The target is a DUF1801 domain-containing protein from Flavobacterium, possibly a single domain of the full protein, and the binder is a 121-residue nanobody. Every structure here is computed, and the effects on binding, however plausible, are predictions that have not been measured.

Target sequence: MDTETASFFEKLSHPLQAGILHLRDGIKNSFPSLRENIKWNAPNYQYKDIDFLTFNLAKPKEIRLVLHRGAKVKEALTDNLIDDQSGLLQWAAKDRAILTFSSMDEITAQEQNLKAIIQKWMDRL

Starting nanobody: QVQLQESGGGVVGPGGSLRLACAFSGRGASSLIMAWFRQTPGEERDFVAAISSTGKDISYGDFVEGRFTITRDNAKNTVNLQMNFLKPEDTADYYCAAITQGYPALGDNYWGQGTQVTVSS

In silico complex, binder last:
Amino acid sequence: MDTETASFFEKLSHPLQAGILHLRDGIKNSFPSLRENIKWNAPNYQYKDIDFLTFNLAKPKEIRLVLHRGAKVKEALTDNLIDDQSGLLQWAAKDRAILTFSSMDEITAQEQNLKAIIQKWMDRL
Amino acid sequence: QVQLQESGGGVVGPGGSLRLACAFSGRGASSLIMAWFRQTPGEERDFVAAISSTGKDISYGDFVEGRFTITRDNAKNTVNLQMNFLKPEDTADYYCAAITQGYPALGDNYWGQGTQVTVSS
Repeated sequence: MDTETASFFEKLSHPLQAGILHLRDGIKNSFPSLRENIKWNAPNYQYKDIDFLTFNLAKPKEIRLVLHRGAKVKEALTDNLIDDQSGLLQWAAKDRAILTFSSMDEITAQEQNLKAIIQKWMDRL
Repeated sequence: QVQLQESGGGVVGPGGSLRLACAFSGRGASSLIMAWFRQTPGEERDFVAAISSTGKDISYGDFVEGRFTITRDNAKNTVNLQMNFLKPEDTADYYCAAITQGYPALGDNYWGQGTQVTVSS
């Protein structure tokens, strides 16, 4: 863990802080191959040097996770990158989607769905 | 409160160049992600470019195709967009944006008032 990442979490002050830390721990425990750093002023995760999962913690009443494919030149897509039957993903583009959580209860209820979504996304990187 | 003021828009022929500037101010301004978006009437705003607070991370919209360069100067609190090889399709209102955190194309933004760029044959 680099110094910038450590500093971010040490200084974290957010009404849903327990939920943020729970999500972070879940991601790190379930996907130990991911690299964690700070990009765009937020926790960011890389798989095989590809940025693909970035937090957005700007709003105090919610936690957003943004799934994407980073800045690399990419093949055009005809359909959404993954098939998600959980309904958690709010698609902004075929390779860009948002998950939003507003409470610890919501996080724990959706934890297995979140893990499945992240695995499917990683498989497409 | 963050304040953003754009300048540098105008009319140019195809293949020409323009340099947009955005002055930004307010508490915490040097820690903001700065970005440019553009909009034609009746359409959604398109992401053009973003630059992190330190300048280490930069992102461009796909349509930019290497023609634009975003830079920032935190000592002067300015962000610039150098636009080269302009095409008629680049005609739009260009907006400076400031983002506190998150993936730039999808973040909640503070917006400037916009500056018009017209590329006419």

Residues are numbered sequentially along each chain, with no antibody numbering scheme. The starting design gathers around a target loop carrying W40 and N41. Binder residues I33 in CDR1, A50, S52, D57 and S59 in CDR2, and P104 in CDR3 all lie against target W40. The backbones of binder S31 and T100 hydrogen-bond to target N41, and binder G102 pairs backbone to backbone with target W40.

CDR3 also reaches past this loop. Its Q101 extends to target L57 and A58, its Y103 rests on target V66, H68 and R96, and its L106 covers target V66, A92 and I98. Each variant is made from the running best and compared with it.

## Variant 1: N109->K

Binder N109, in CDR3, has no lasting contact with the target. With N109->K, predicted affinity rises, and this variant becomes the running best.

The lysine makes no lasting contact either, but hydrogen bonds appear elsewhere: from binder K56 to the backbone of target I38, from binder D57 to the backbone of target W40, and from the backbone of binder Q101 to target N56. The effect is presumably indirect, and the contacts do not show how it arises.

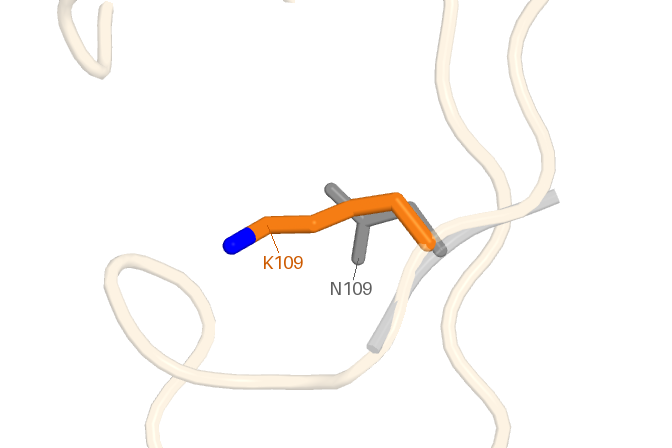
N109->K, with no target residue near enough to draw; in the close-ups the old side chain is gray, the new one orange and target residues blue. Dashes in these pictures mark polar contacts in a single prediction; some don't hold up in repeat predictions, and the text doesn't count them.

## Variant 2: S59->T and Y103->R

S59->T adds a methyl group to a CDR2 residue lying against target W40, while Y103->R replaces the CDR3 ring that rests on target V66, H68 and R96. The pair is predicted to weaken binding greatly.

The nanobody can no longer be placed reliably on the target. Arginine may be repelled by target R96, or threonine may crowd the tryptophan, and this variant cannot tell the two apart.

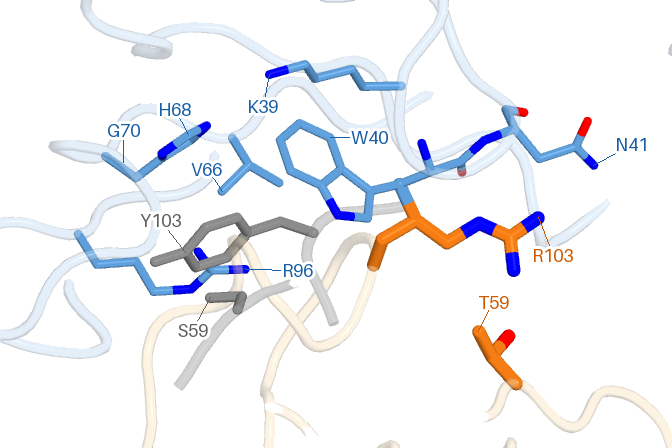
Y103->R and S59->T, with target K39, W40, N41, V66, H68, G70 and R96.

## Variant 3: L106->T

In the running best, L106 of CDR3 touches target A92 and I98. L106->T is expected to hurt.

Threonine keeps target I98 and meets V66 and R96, but loses A92. This patch of strand is largely hydrophobic, so a shorter side chain with a hydroxyl probably covers it less well than leucine does.

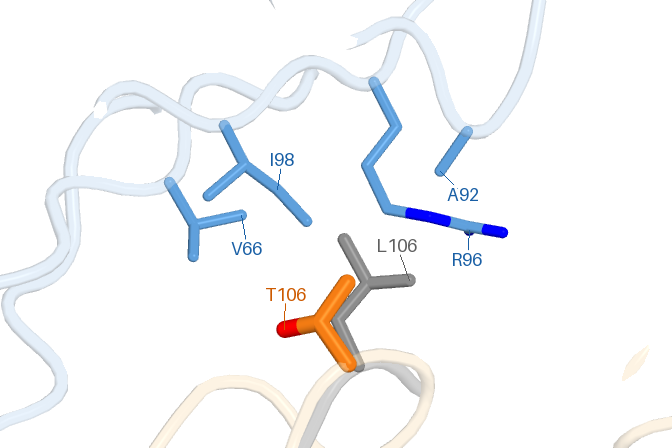
L106->T, with target V66, A92, R96 and I98.

## Variant 4: A105->L

A105->L enlarges a CDR3 residue that only grazes target R96. Predicted affinity stays about level, and the mutation is not kept.

Leucine now lies along target R96, and binder L106 picks up target V66. The position evidently has room, but extra nonpolar contact with a charged residue seems to bring little.

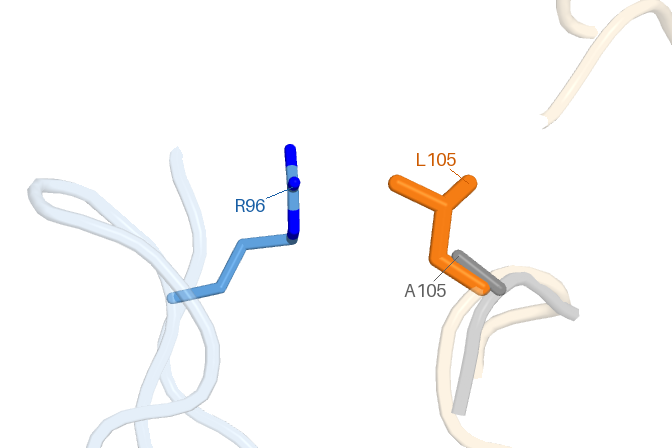
A105->L, with target R96.

## Variant 5: D57->W and Y103->W

D57->W replaces a CDR2 residue that touches target K39 and W40 and hydrogen-bonds to the W40 backbone. Y103->W enlarges the ring on target V66, H68 and R96. Together they are computed to be strongly unfavorable.

Binder W57 keeps both neighbors but loses the hydrogen bond. Binder W103 leaves target V66 and R96 and lies instead against K39, W40, D51, H68 and G70. The bonds from binder K56 to target I38 and from binder Q101 to target N56 also go, and binder L106 trades target A92 for R96. The added bulk seems to disturb the fit, though neither tryptophan can be blamed alone.

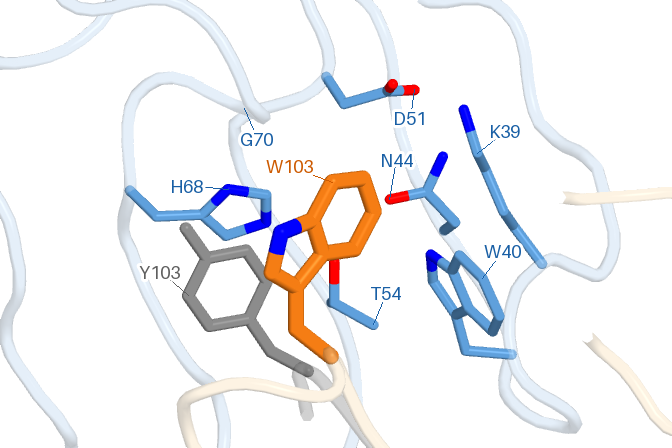
Y103->W, with target K39, W40, N44, D51, T54, H68 and G70.

## Variant 6: T100->I and G107->L

Both mutations fall in CDR3, where T100 bonds through its backbone to target N41 and G107 just brushes target N56. With T100->I and G107->L, predicted affinity falls steeply.

Isoleucine preserves the backbone bond and adds contact with target A58, while leucine still only brushes target N56. These contacts do not explain the loss. One possibility is that a large side chain at 107 distorts the loop.

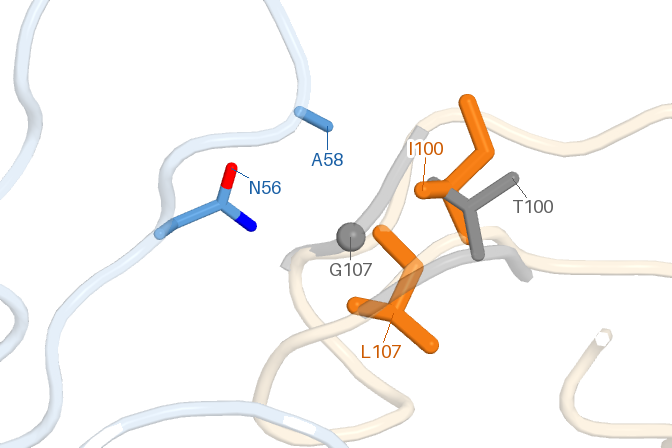
T100->I and G107->L, with target N56 and A58.

## Variant 7: I33->F

Binder I33, in CDR1, sits against target W40. I33->F is predicted to diminish binding sharply.

No dependable arrangement of the complex emerges. Aromatic rings often pair well, but this tryptophan is already closely surrounded by binder residues, and phenylalanine probably does not fit the space that isoleucine fills.

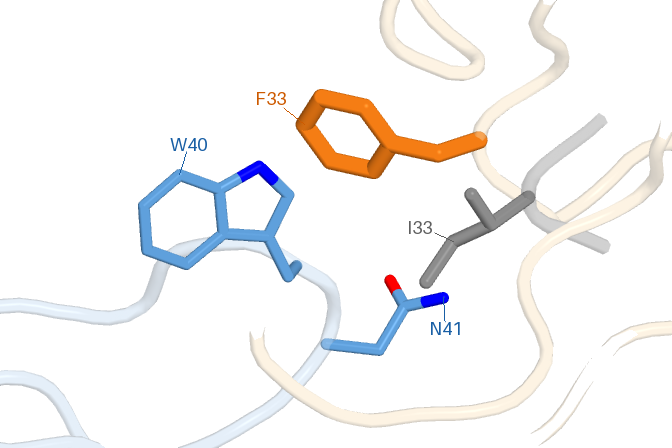
I33->F, with target W40 and N41.

## Variant 8: S31->A

S31->A removes the hydroxyl from a CDR1 residue whose backbone hydrogen-bonds to target N41. The change is computed to be roughly neutral, so serine stays.

Alanine makes the same bond. Because the main chain supplies it, the hydroxyl appears to be dispensable.

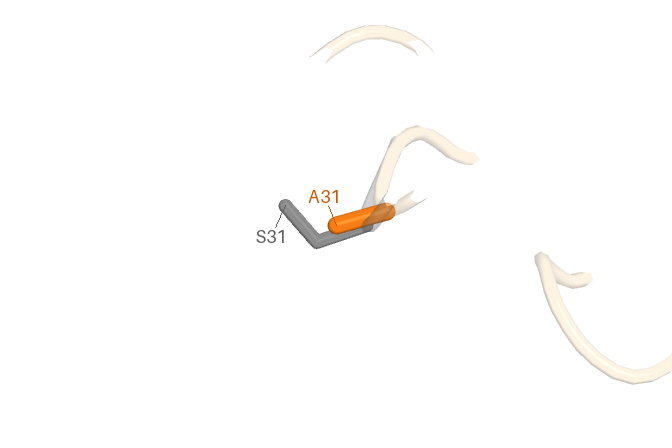
S31->A, with no target residue close enough to be drawn.

## Variant 9: P104->V

The ring of P104, in CDR3, lies against target W40. P104->V is expected to hurt badly.

The binder's position on the target becomes uncertain. Valine is similar in size and also nonpolar, so the likely loss is proline's particular shape, which restrains the backbone and fits well against aromatic rings.

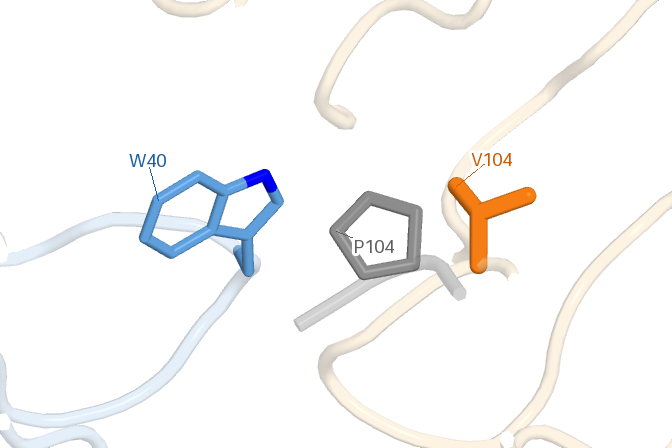
P104->V, with target W40.

## Variant 10: G107->K

This time G107, at the fringe of target N56, changes alone. G107->K is predicted to weaken binding.

The lysine finds no stable partner, and neighboring binder L106 shifts from target A92 to V66. A long side chain here may nudge the loop out of place while offering nothing in return.

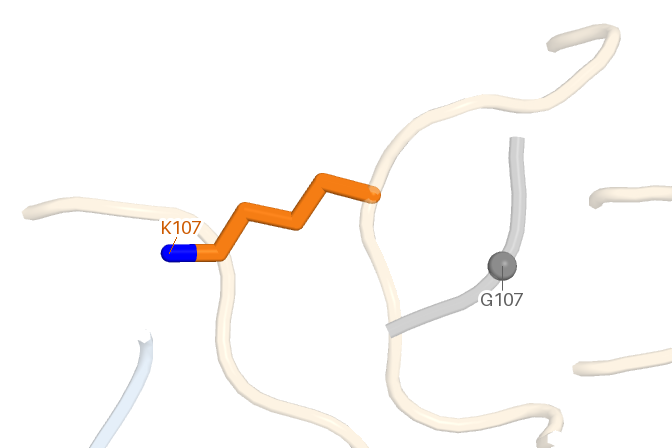
G107->K, with the old binder laid onto the new pose and no target residue near enough to draw.

## Variant 11: K56->Y and G102->P

In the running best, K56 of CDR2 forms a salt bridge with target E4 and hydrogen-bonds to the backbone of target I38. G102 of CDR3 pairs with the backbone of target W40. Combining K56->Y with G102->P makes predicted affinity fall a long way.

The complex has no trustworthy pose. Tyrosine cannot form the salt bridge, and proline lacks a backbone NH and restricts the turn of the chain. Either mutation could be enough.

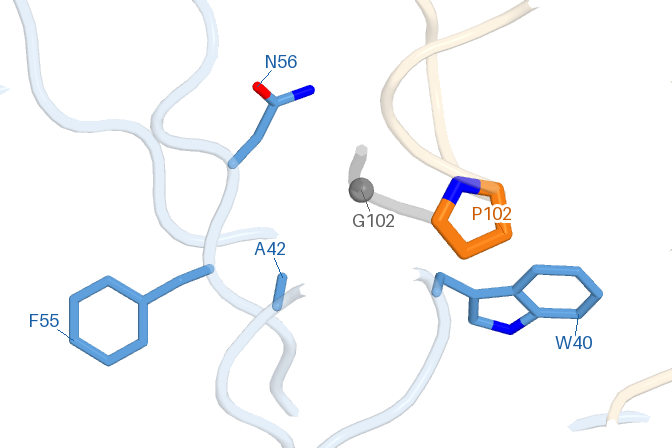
G102->P, with the variant laid onto the earlier design's pose, beside target W40, A42, F55 and N56.

## Variant 12: G102->L

G102->L changes only the glycine that bonds to the backbone of target W40. It is computed to be highly unfavorable.

Again the binder cannot be placed with any certainty. Leucine retains a backbone NH, so the trouble is more likely a lack of room, or a backbone shape that only glycine adopts easily. Either reading would also fit the proline variant.

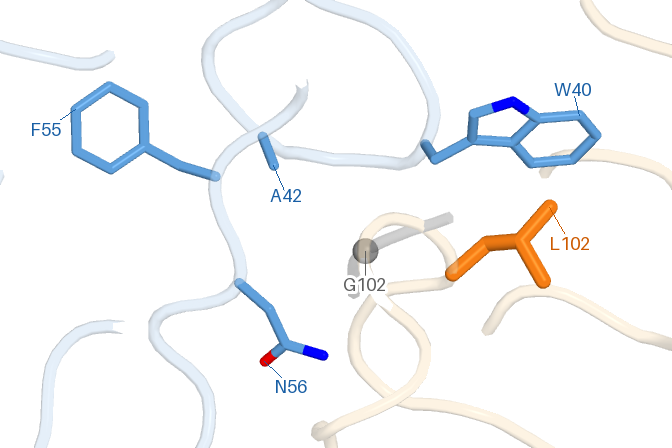
G102->L, with the variant laid onto the earlier design's pose, beside target W40, A42, F55 and N56.

## Variant 13: Q101->T

Q101 of CDR3 lies along target N41, L57 and A58. Its side chain hydrogen-bonds to the backbone of target L57, and its own backbone to target N56. Q101->T is predicted to diminish binding.

Threonine touches the same residues and bonds to the backbone of target N41, but the bonds to target L57 and N56 are gone, as is the one from binder D57 to target W40. Glutamine's length probably lets it reach a backbone group that threonine cannot.

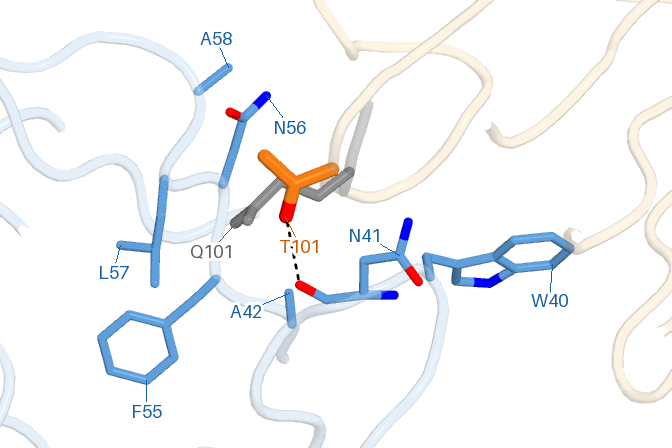
Q101->T, with target W40, N41, A42, F55, N56, L57 and A58.

## Variant 14: T100->I and Y103->F

T100->I returns, at the residue whose backbone bonds to target N41. It is paired with Y103->F, which removes the hydroxyl from the ring on target V66, H68 and R96. Predicted affinity falls.

Phenylalanine keeps tyrosine's neighbors, and isoleucine again holds the backbone bond and reaches target A58. The contacts leave the decline unexplained, and either lost hydroxyl might matter. The milder result than in variant 6 hints that G107->L added to the loss there.

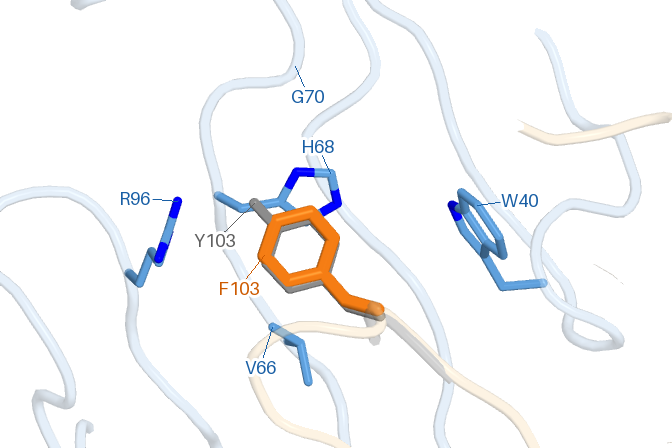
Y103->F, with target W40, V66, H68, G70 and R96.

## Variant 15: D57->P and Y103->L

D57->P alters the CDR2 residue that touches target K39 and bonds to the W40 backbone, and Y103->L takes the aromatic ring off target V66, H68 and R96. The combination is expected to hurt severely.

No convincing bound pose remains. Proline cannot reproduce aspartate's side-chain bonding and may bend CDR2, while leucine offers less flat surface than tyrosine. Their separate shares are unknown.

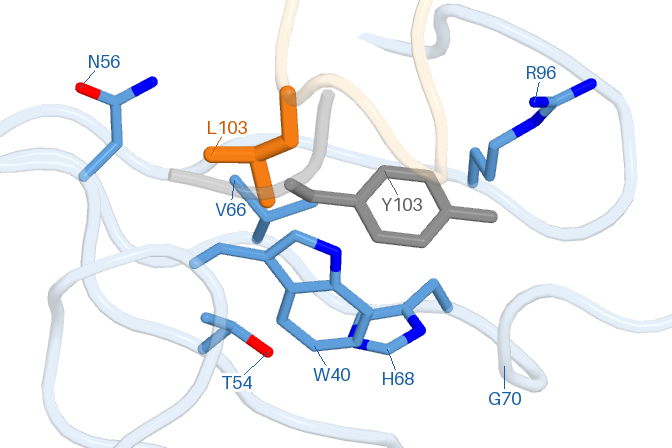
Y103->L, with target W40, T54, N56, V66, H68, G70 and R96.

## Variant 16: T100->V and Q101->T

T100->V and Q101->T change adjacent CDR3 residues, the first bonded to target N41 and the second to target N56 and L57. This pair is computed to be unfavorable.

Valine keeps the backbone bond. Binder T101 bonds to the backbones of target W40 and N41 and touches A58, but loses N56 and L57. Binder K56 and D57 lose their bonds to the target backbone, and binder D108 loses a salt bridge with target R64. Since Q101->T alone is predicted to weaken binding, it may account for much of this result.

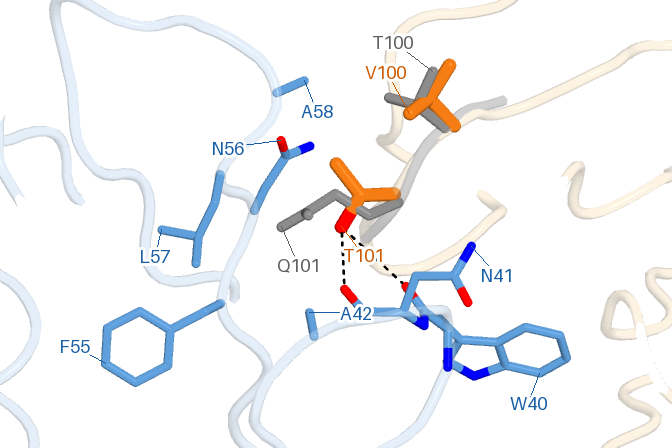
Q101->T and T100->V, with target W40, N41, A42, F55, N56, L57 and A58.

## Variant 17: A105->E

A105->E puts an acid at the CDR3 position that grazes target R96. It is predicted to boost binding, and the variant becomes the running best, carrying N109->K with it.

Glutamate lies along target R96 and forms a salt bridge with it. Binder D108 gains contact with target K59, while the backbone bond from binder Q101 to target N56 drops out. Leucine also reached the arginine without a predicted gain, so the complementary charge is the likely reason.

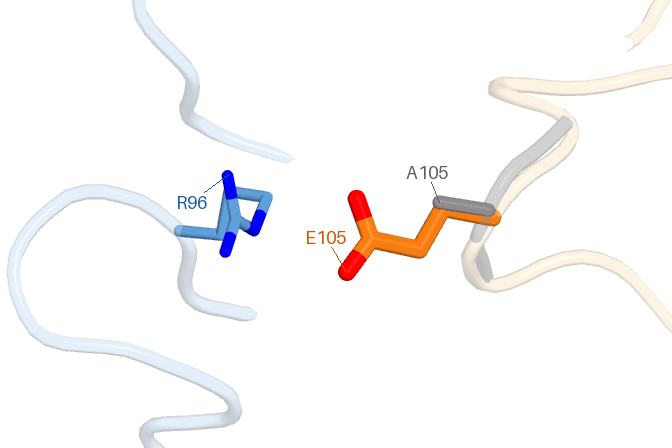
A105->E, with target R96.

## Variant 18: I51->M and G107->A

I51 of CDR2 has only glancing contact with target W40, as does G107 of CDR3 with target N56. I51->M and G107->A together are predicted to strengthen binding, and both join the running best.

The new side chains remain just as peripheral. Binder I33 gains contact with target N41, and binder Q101 recovers its bond to target N56 while leaving A58. Binder D108 lies less closely against target K59. Alanine may steady the loop without the bulk of leucine or lysine, or methionine may adjust the support beneath CDR2, but neither is tested alone.

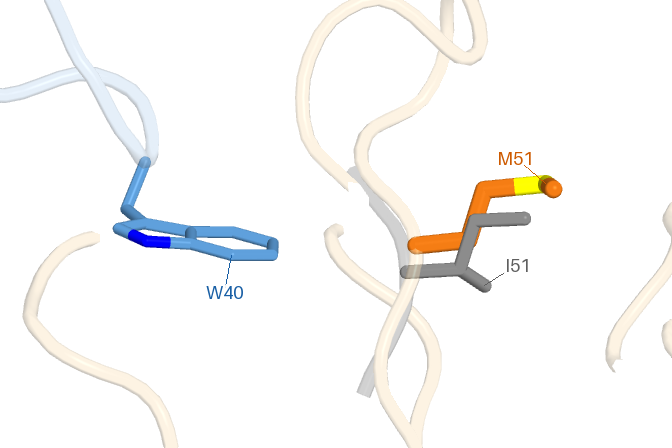
I51->M, with target W40.

## The final design

The best design overall is variant 18, which carries I51->M, A105->E, G107->A and N109->K. Its predicted affinity is far above that of the start, and its interface is modelled with confidence.

Final nanobody: QVQLQESGGGVVGPGGSLRLACAFSGRGASSLIMAWFRQTPGEERDFVAAMSSTGKDISYGDFVEGRFTITRDNAKNTVNLQMNFLKPEDTADYYCAAITQGYPELADKYWGQGTQVTVSS

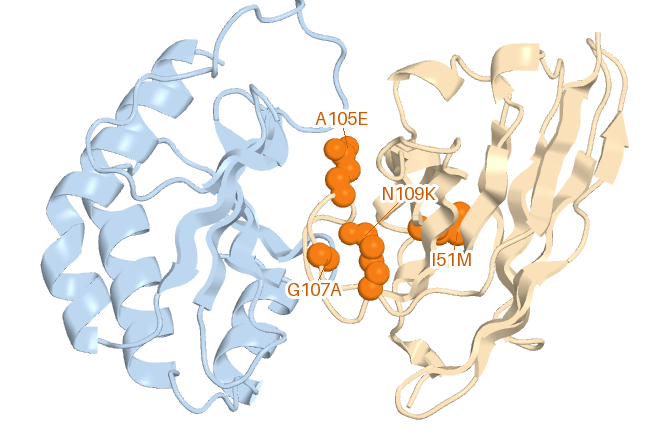
The whole final complex, with the target pale blue, the binder pale orange and the side chains that differ from the start as orange spheres.

## What this target wants

The predictions favor a close enclosure of target W40 by binder I33, A50, S52, D57, S59 and P104, with hydrogen bonds from binder 31, 100, 101 and 102 to the loop that holds it. Single mutations give the clearest support for isoleucine at 33, glutamine at 101, glycine at 102 and proline at 104, along with leucine at 106 for the hydrophobic patch of target V66, A92 and I98. Tyrosine looks preferable at 103, where it also hydrogen-bonds to target R96 in the final model, though it is only ever changed alongside another residue.

Around this core, the predictions favor complementary charges. Binder E105 pairs with target R96, and the final model also shows salt bridges from binder K56 to target E4 and from binder D108 to target K59 and R64. Binder 31 accepts serine or alanine, and 107 appears to suit a small residue. Lysine at 109 is favored without any lasting contact of its own.

The changes to avoid, by these predictions, are added bulk at 33 or 102, a long side chain at 107, a shorter polar residue at 101 or 106, and loss of the proline at 104.